# Designing a nanobody against a Staphylococcus DUF1024 family protein

The binder covers a charged surface of the target, a DUF1024 family protein from Staphylococcus. One helix offers acidic side chains among lysines, a short loop presents an arginine, and the next helix adds a phenylalanine.

Target sequence: MAYEYEHEHRNMKAGVYSGLATNESVEEIKEVYRKAKAFDEVKQYALSKNKDFEDRKDTARSNKEFNYFNTLQIANRAIINKCKQLEDNQND

Starting nanobody: QVQLVESGGALVQPGGSLRLSCAASGFAVSTNGVRWYRQAPGKEREWVAGMAGRSGVTSYEDSVKGRFTISRDDARNTVYLQMNSLKPEDTAVYYCNVNLGRSYWGQGTQVTVSS

Backbone model:
Amino acid sequence: MAYEYEHEHRNMKAGVYSGLATNESVEEIKEVYRKAKAFDEVKQYALSKNKDFEDRKDTARSNKEFNYFNTLQIANRAIINKCKQLEDNQND
Amino acid sequence: QVQLVESGGALVQPGGSLRLSCAASGFAVSTNGVRWYRQAPGKEREWVAGMAGRSGVTSYEDSVKGRFTISRDDARNTVYLQMNSLKPEDTAVYYCNVNLGRSYWGQGTQVTVSS
Repeated sequence: MAYEYEHEHRNMKAGVYSGLATNESVEEIKEVYRKAKAFDEVKQYALSKNKDFEDRKDTARSNKEFNYFNTLQIANRAIINKCKQLEDNQND
Repeated sequence: QVQLVESGGALVQPGGSLRLSCAASGFAVSTNGVRWYRQAPGKEREWVAGMAGRSGVTSYEDSVKGRFTISRDDARNTVYLQMNSLKPEDTAVYYCNVNLGRSYWGQGTQVTVSS
């Protein structure tokens, strides 16, 4: 679906104030912010799980238990690294 | 070079206390988990307690909970095992351990609990 007003730099506040914004354009911006917040929440969840896996492998009772949590941490670390890569690309 | 050196093992009467030390070099105890194990004669080495590096979270084997406390001194790069209310079944060689991609062990320190 094409955007009828095609201004990606269009100020949502200015549009709403002037009566130029549509319900569709307001809902699109809300969805963008919702997805941005969801990204932050996923990243924080992965960072939290990284700490948990590190604690569990650091206090593991056996080599088998250590390897289990170390493997989970490696997989989770890949998610963290992808998040950081995506943020760095936006800032370059 | 990674090295772990245990000390503080002794002969002690039942009900007594000891503090073991694990002096570490080649890695930081503040960022790497250190675990205590023990091995009695004729038995397999068993896990006793562990302390996470970064968080300092501790965990204990059920038979030592409430009697043993793991702690550390980051400035001295040393982990401790405080053992209270010692029982004859605590008699063993005590080892500290770290996993840095492979396991590293100390030479052990003998604890003997006997009247």

All structures here are computed, as is every judgment that a change strengthens, weakens or maintains binding. Numbering runs sequentially along each chain, without an antibody numbering scheme. Each design is made from the best one so far, called the reference.

## CDR2 and the acidic helix

What is the binding outcome of A to G at position 52?

Prediction: A large reduction. The binder's A52 rests against target D55 and D58, and with glycine no reliable pose emerges. The methyl group may fill a small space, or glycine may loosen the loop.

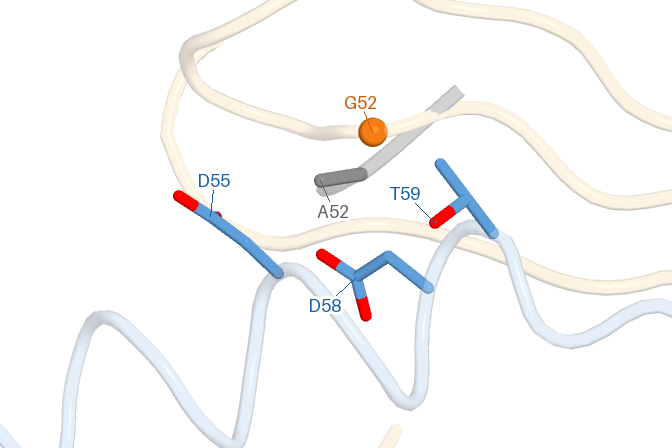
A to G at position 52 near target D55, D58 and T59, with the old side chain gray, the new one orange and target residues blue. Dashes in these pictures mark polar contacts in a single prediction; the description keeps to bonds found in a majority of the models.

Following N to D at position 32 and S to T at position 59, how does the binder compare with the reference?

Prediction: It binds comparably. Either residue at CDR1 position 32 only grazes target D58, and threonine at CDR2 position 59 lies against target T59 as serine does. Binder R35 adds a hydrogen bond to the D58 backbone, without evident benefit. The starting design remains the reference.

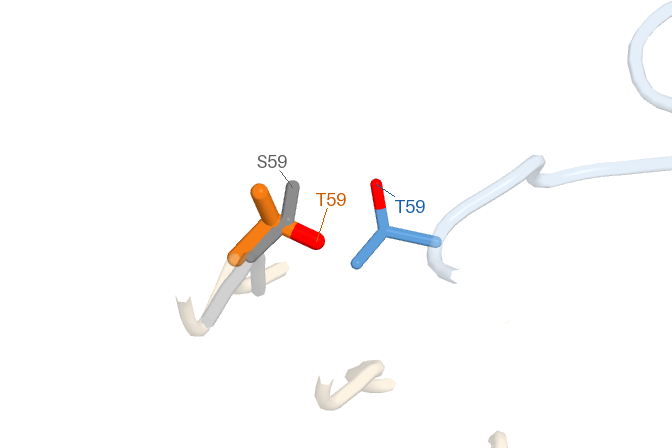
S to T at position 59, beside target T59.

Is G to L at position 53 a gain or a loss?

Prediction: Seemingly a gain. Leucine keeps the backbone hydrogen bond to target D58 and adds packing against it, which plausibly helps. Binder R54 switches its salt bridge from target E54 to D55 and leans on K51. Binder R35 bonds to the D58 backbone, while binder V57 leaves D55. This design becomes the reference.

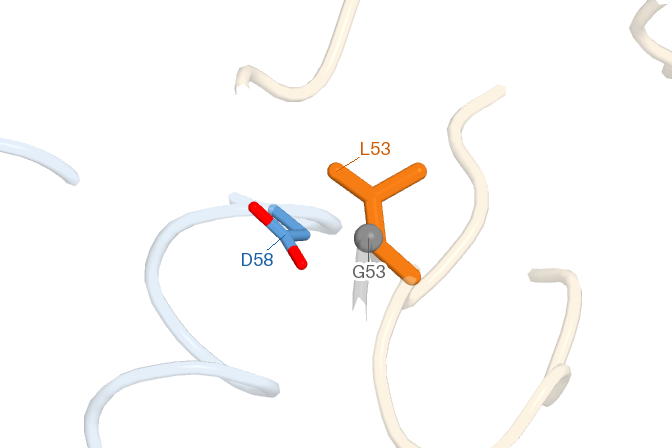
G to L at position 53, beside target D58.

What does R to H at position 54 do to binding?

Prediction: A reduction. Arginine forms a salt bridge with target D55 and a hydrogen bond to the K51 backbone. Histidine, shorter and mostly neutral, loses both. It touches K51, E54 and D55, and several backbone hydrogen bonds appear, but these apparently cannot replace the loop's positive charge.

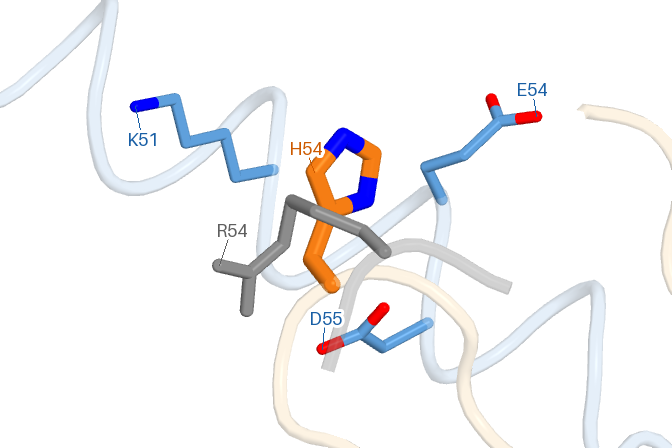
R to H at position 54, with target K51, E54 and D55.

After L to R at position 53, how does binding compare?

Prediction: It is worse than the reference. Arginine keeps leucine's contacts with target D58 and adds salt bridges to E54 and D58. However, it approaches the positive target K57 and sits next to the binder's own R54, so repulsion may offset those gains. Binder R35 also loses its bond to the D58 backbone.

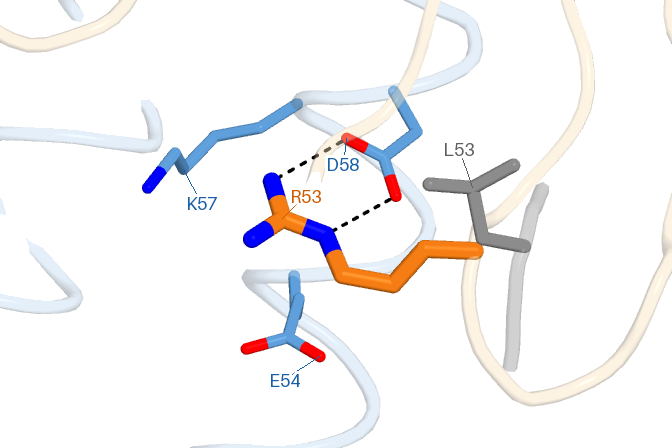
L to R at position 53, with target E54, K57 and D58.

Do R to W at position 54 and V to T at position 57 amount to a gain or a loss?

Prediction: Seemingly a loss. Tryptophan lies against target K51 and D55 but gives up arginine's salt bridge. Binder position 57 only brushes target T59 with either residue. The missing charge is the likelier cause, though the substitutions are not separated.

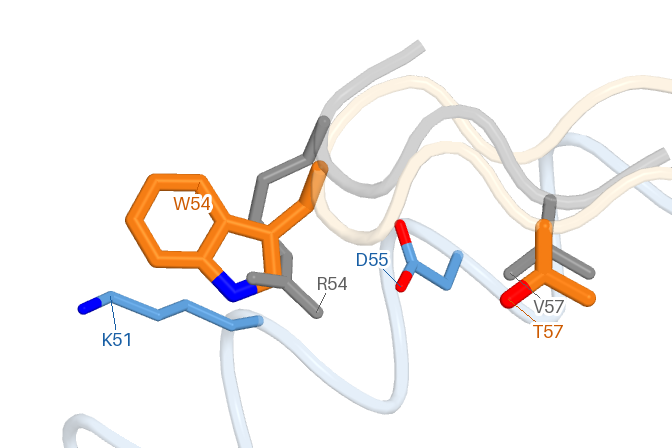
R to W at position 54 and V to T at position 57, with target K51 and D55.

## CDR3 and CDR2 across the two helices

What comes of M to V at position 51 together with N to I at position 99?

Prediction: A reduction in binding. CDR2 position 51 stays at the fringe of target D58 and T59. In CDR3, isoleucine keeps asparagine's contact with target F66 and also reaches N63. These contacts do not explain the decline, and either substitution could be responsible.

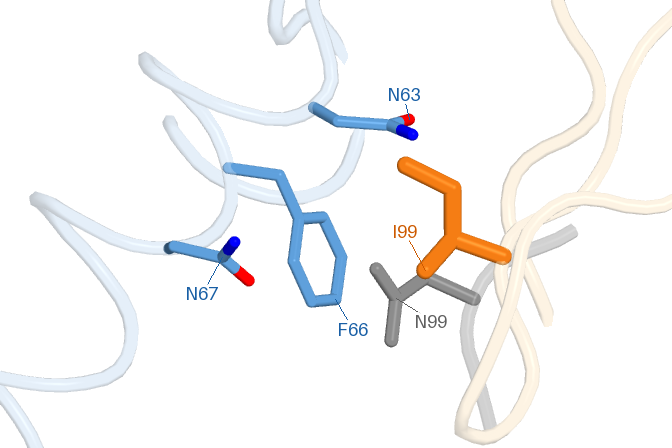
N to I at position 99, with target N63, F66 and N67.

With R to Y at position 54, how does the binder fare?

Prediction: It binds far worse than the reference. Tyrosine touches target K51, E54 and D55, and its backbone bonds to D55, but the salt bridge is gone. Lost charge again fits, although it does not explain why this drop is so large.

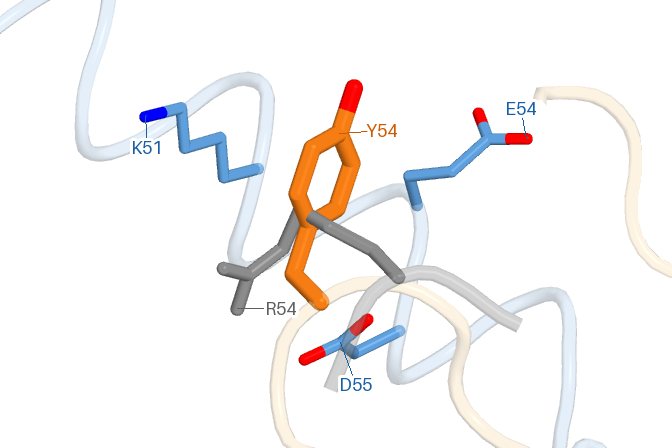
R to Y at position 54, with target K51, E54 and D55.

Does S to G at position 103 help or hurt?

Prediction: Seemingly a large loss. This CDR3 serine forms a hydrogen bond with target N63, and the glycine variant has no dependable pose. Removing the hydroxyl may matter, as may making the loop more flexible.

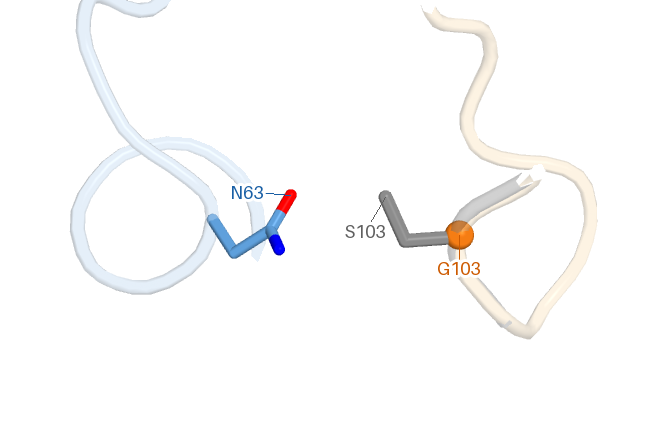
S to G at position 103, laid onto the reference pose near target N63.

## CDR2 around D55 and D58

What is the binding outcome of L to R at position 53 with R to H at position 54?

Prediction: An improvement, although each substitution alone is unfavorable. Binder R53 forms a salt bridge with target D58 and packs against E54, now without the close approach to K57. Binder H54 gives up arginine's salt bridge to D55 but hydrogen-bonds to E54. The backbones of binder positions 53 to 55 all bond to D55.

In the framework, binder Y60 and D62 engage target R61, while binder S103 releases N63 and R35 loses its bond to the D58 backbone. Moving the loop's positive charge, without doubling it, probably suits the acidic patch. This design becomes the reference.

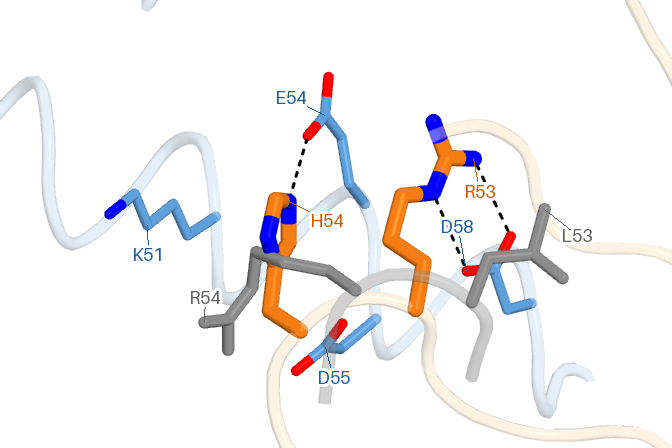
L to R at position 53 and R to H at position 54, with target K51, E54, D55 and D58.

Following G to E at position 50, how does the binder compare?

Prediction: It binds far worse, with no convincing pose. The binder's glycine sits just within reach of target D58 and T59. Glutamate would plausibly crowd that space and bring a negative charge toward D58.

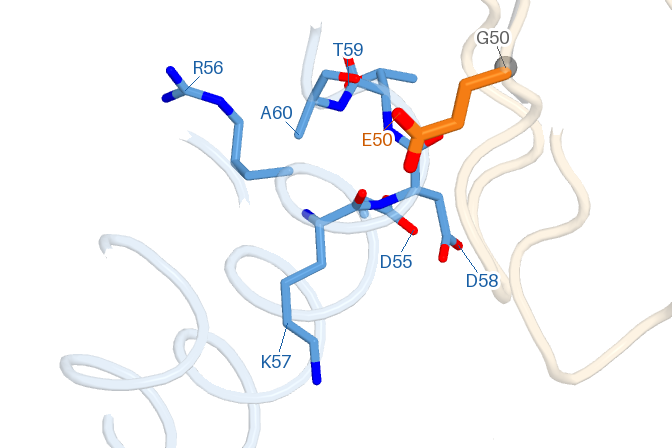
G to E at position 50, laid onto the reference pose near target residues D55 to A60.

Are R to Y at position 53 and H to K at position 54 a gain or a loss?

Prediction: Seemingly a large loss, and the pose is uncertain. Tyrosine cannot make arginine's salt bridge to target D58, and lysine replaces the ring that bonds to E54. The loop still has one positive charge, so charge alone appears insufficient.

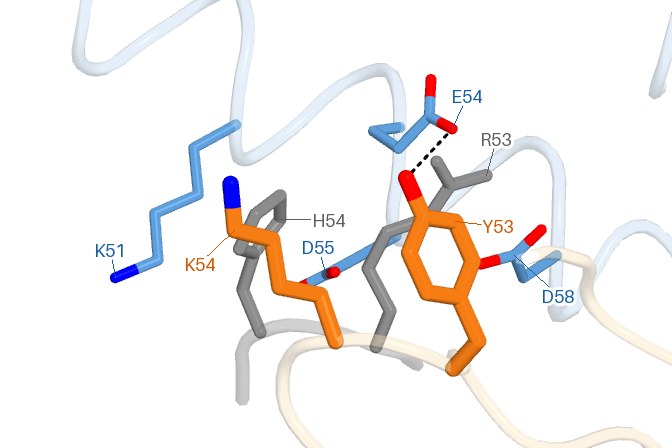
R to Y at position 53 and H to K at position 54, with target K51, E54, D55 and D58.

## CDR1 and CDR2 around D58

What follows from G to R at position 33 with H to W at position 54?

Prediction: A large reduction, leaving no trustworthy pose. Binder G33 lies at the edge of target D58, where arginine may not fit despite its complementary charge. Tryptophan also replaces the histidine that bonds to target E54, so either change could be at fault.

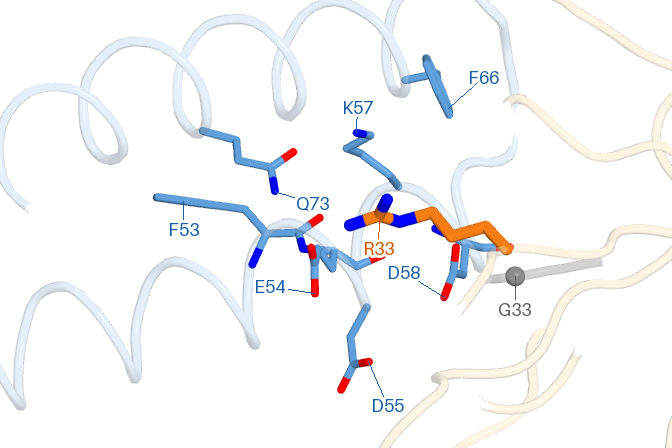
G to R at position 33, laid onto the reference pose near target residues including E54, K57, D58 and F66.

After G to F at position 33 and R to W at position 35, where does binding stand?

Prediction: Far below the reference, with no settled pose. Binder R35 packs against target D58 and F66 and hydrogen-bonds to the A60 backbone. Two bulky rings may disrupt this arrangement, one of them replacing the small glycine beside D58.

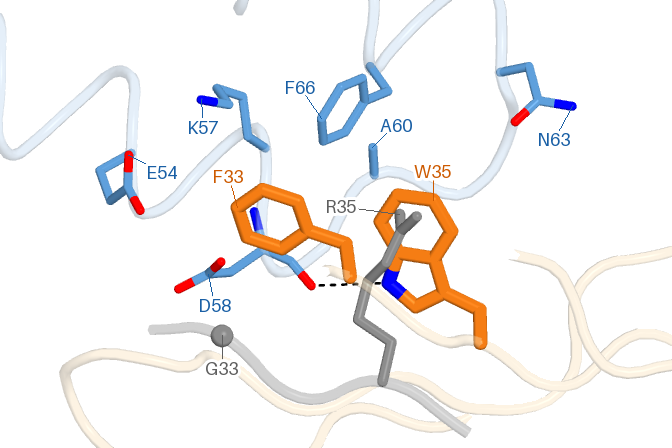
G to F at position 33 and R to W at position 35, with target residues including D58, A60 and F66.

Do A to G at position 52 and R to I at position 53 help or hurt?

Prediction: Seemingly a large loss. Glycine reduces alanine's packing on target D55 to a light touch. Isoleucine keeps the backbone bonds to D55 and D58 but loses the salt bridge. Binder H54 and Y60 also lose their hydrogen bonds to target E54 and R61, respectively. Both substitutions may contribute.

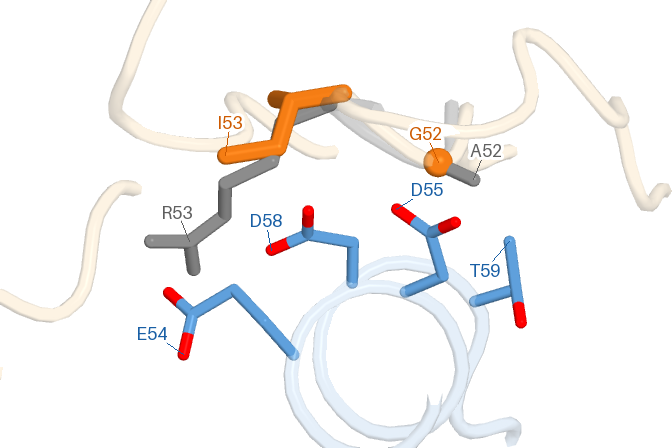
A to G at position 52 and R to I at position 53, with target E54, D55, D58 and T59.

What is the binding outcome of R to Y at position 35?

Prediction: A large reduction, with no credible pose. Tyrosine might suit target F66, but it lacks arginine's flexible reach and its positive charge near D58, and may miss the A60 backbone.

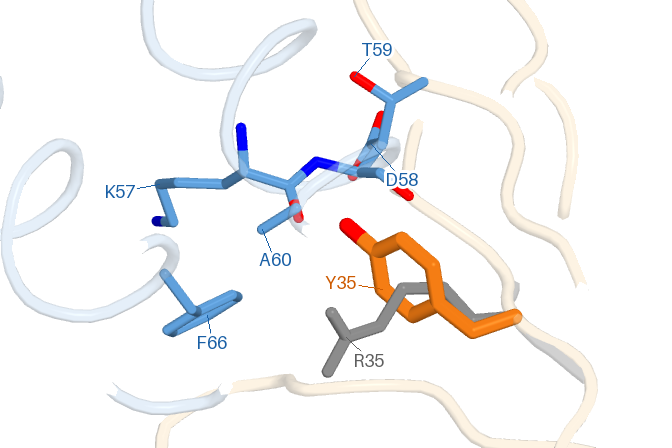
R to Y at position 35, laid onto the reference pose near target K57, D58, T59, A60 and F66.

## What this target wants from a binder

The best design differs from the start by G to R at position 53 and R to H at position 54. It is predicted to bind far better than the start, with moderate confidence in the modelled interface.

Final nanobody: QVQLVESGGALVQPGGSLRLSCAASGFAVSTNGVRWYRQAPGKEREWVAGMARHSGVTSYEDSVKGRFTISRDDARNTVYLQMNSLKPEDTAVYYCNVNLGRSYWGQGTQVTVSS

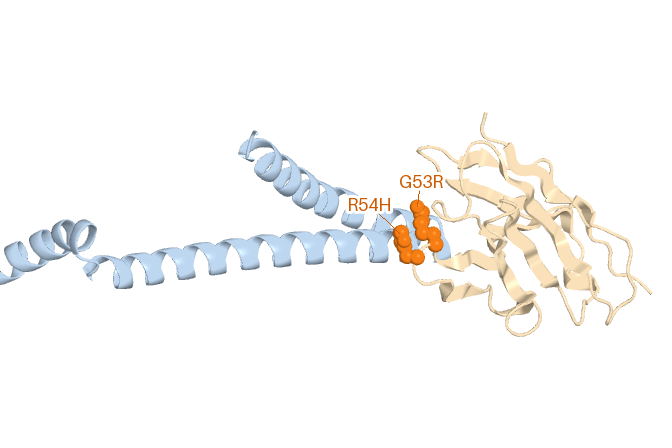
The final complex, with the target pale blue, the binder pale orange and side chains that differ from the start as orange spheres.

The predictions favor a CDR2 loop that meets target E54, D55 and D58 with one arginine and several hydrogen bonds, best supplied by binder R53, H54 and S55. They favor alanine at binder position 52 and arginine at 35, which spans target D58, A60 and F66. Binder W47, Y60 and D62 hold target R61 with aromatic packing, a backbone bond and an opposite charge, while binder N99 meets F66, though none of these is tested alone.

The predictions disfavor arginines at both binder positions 53 and 54, glycine at 52 or 103, glutamate at 50, and tyrosine at 35 or 54. Tryptophan at 54 and bulky residues at 33 also look unpromising, but appear only in combinations. Positions 53 and 54 are best chosen together, since the predicted value of each depends on the other.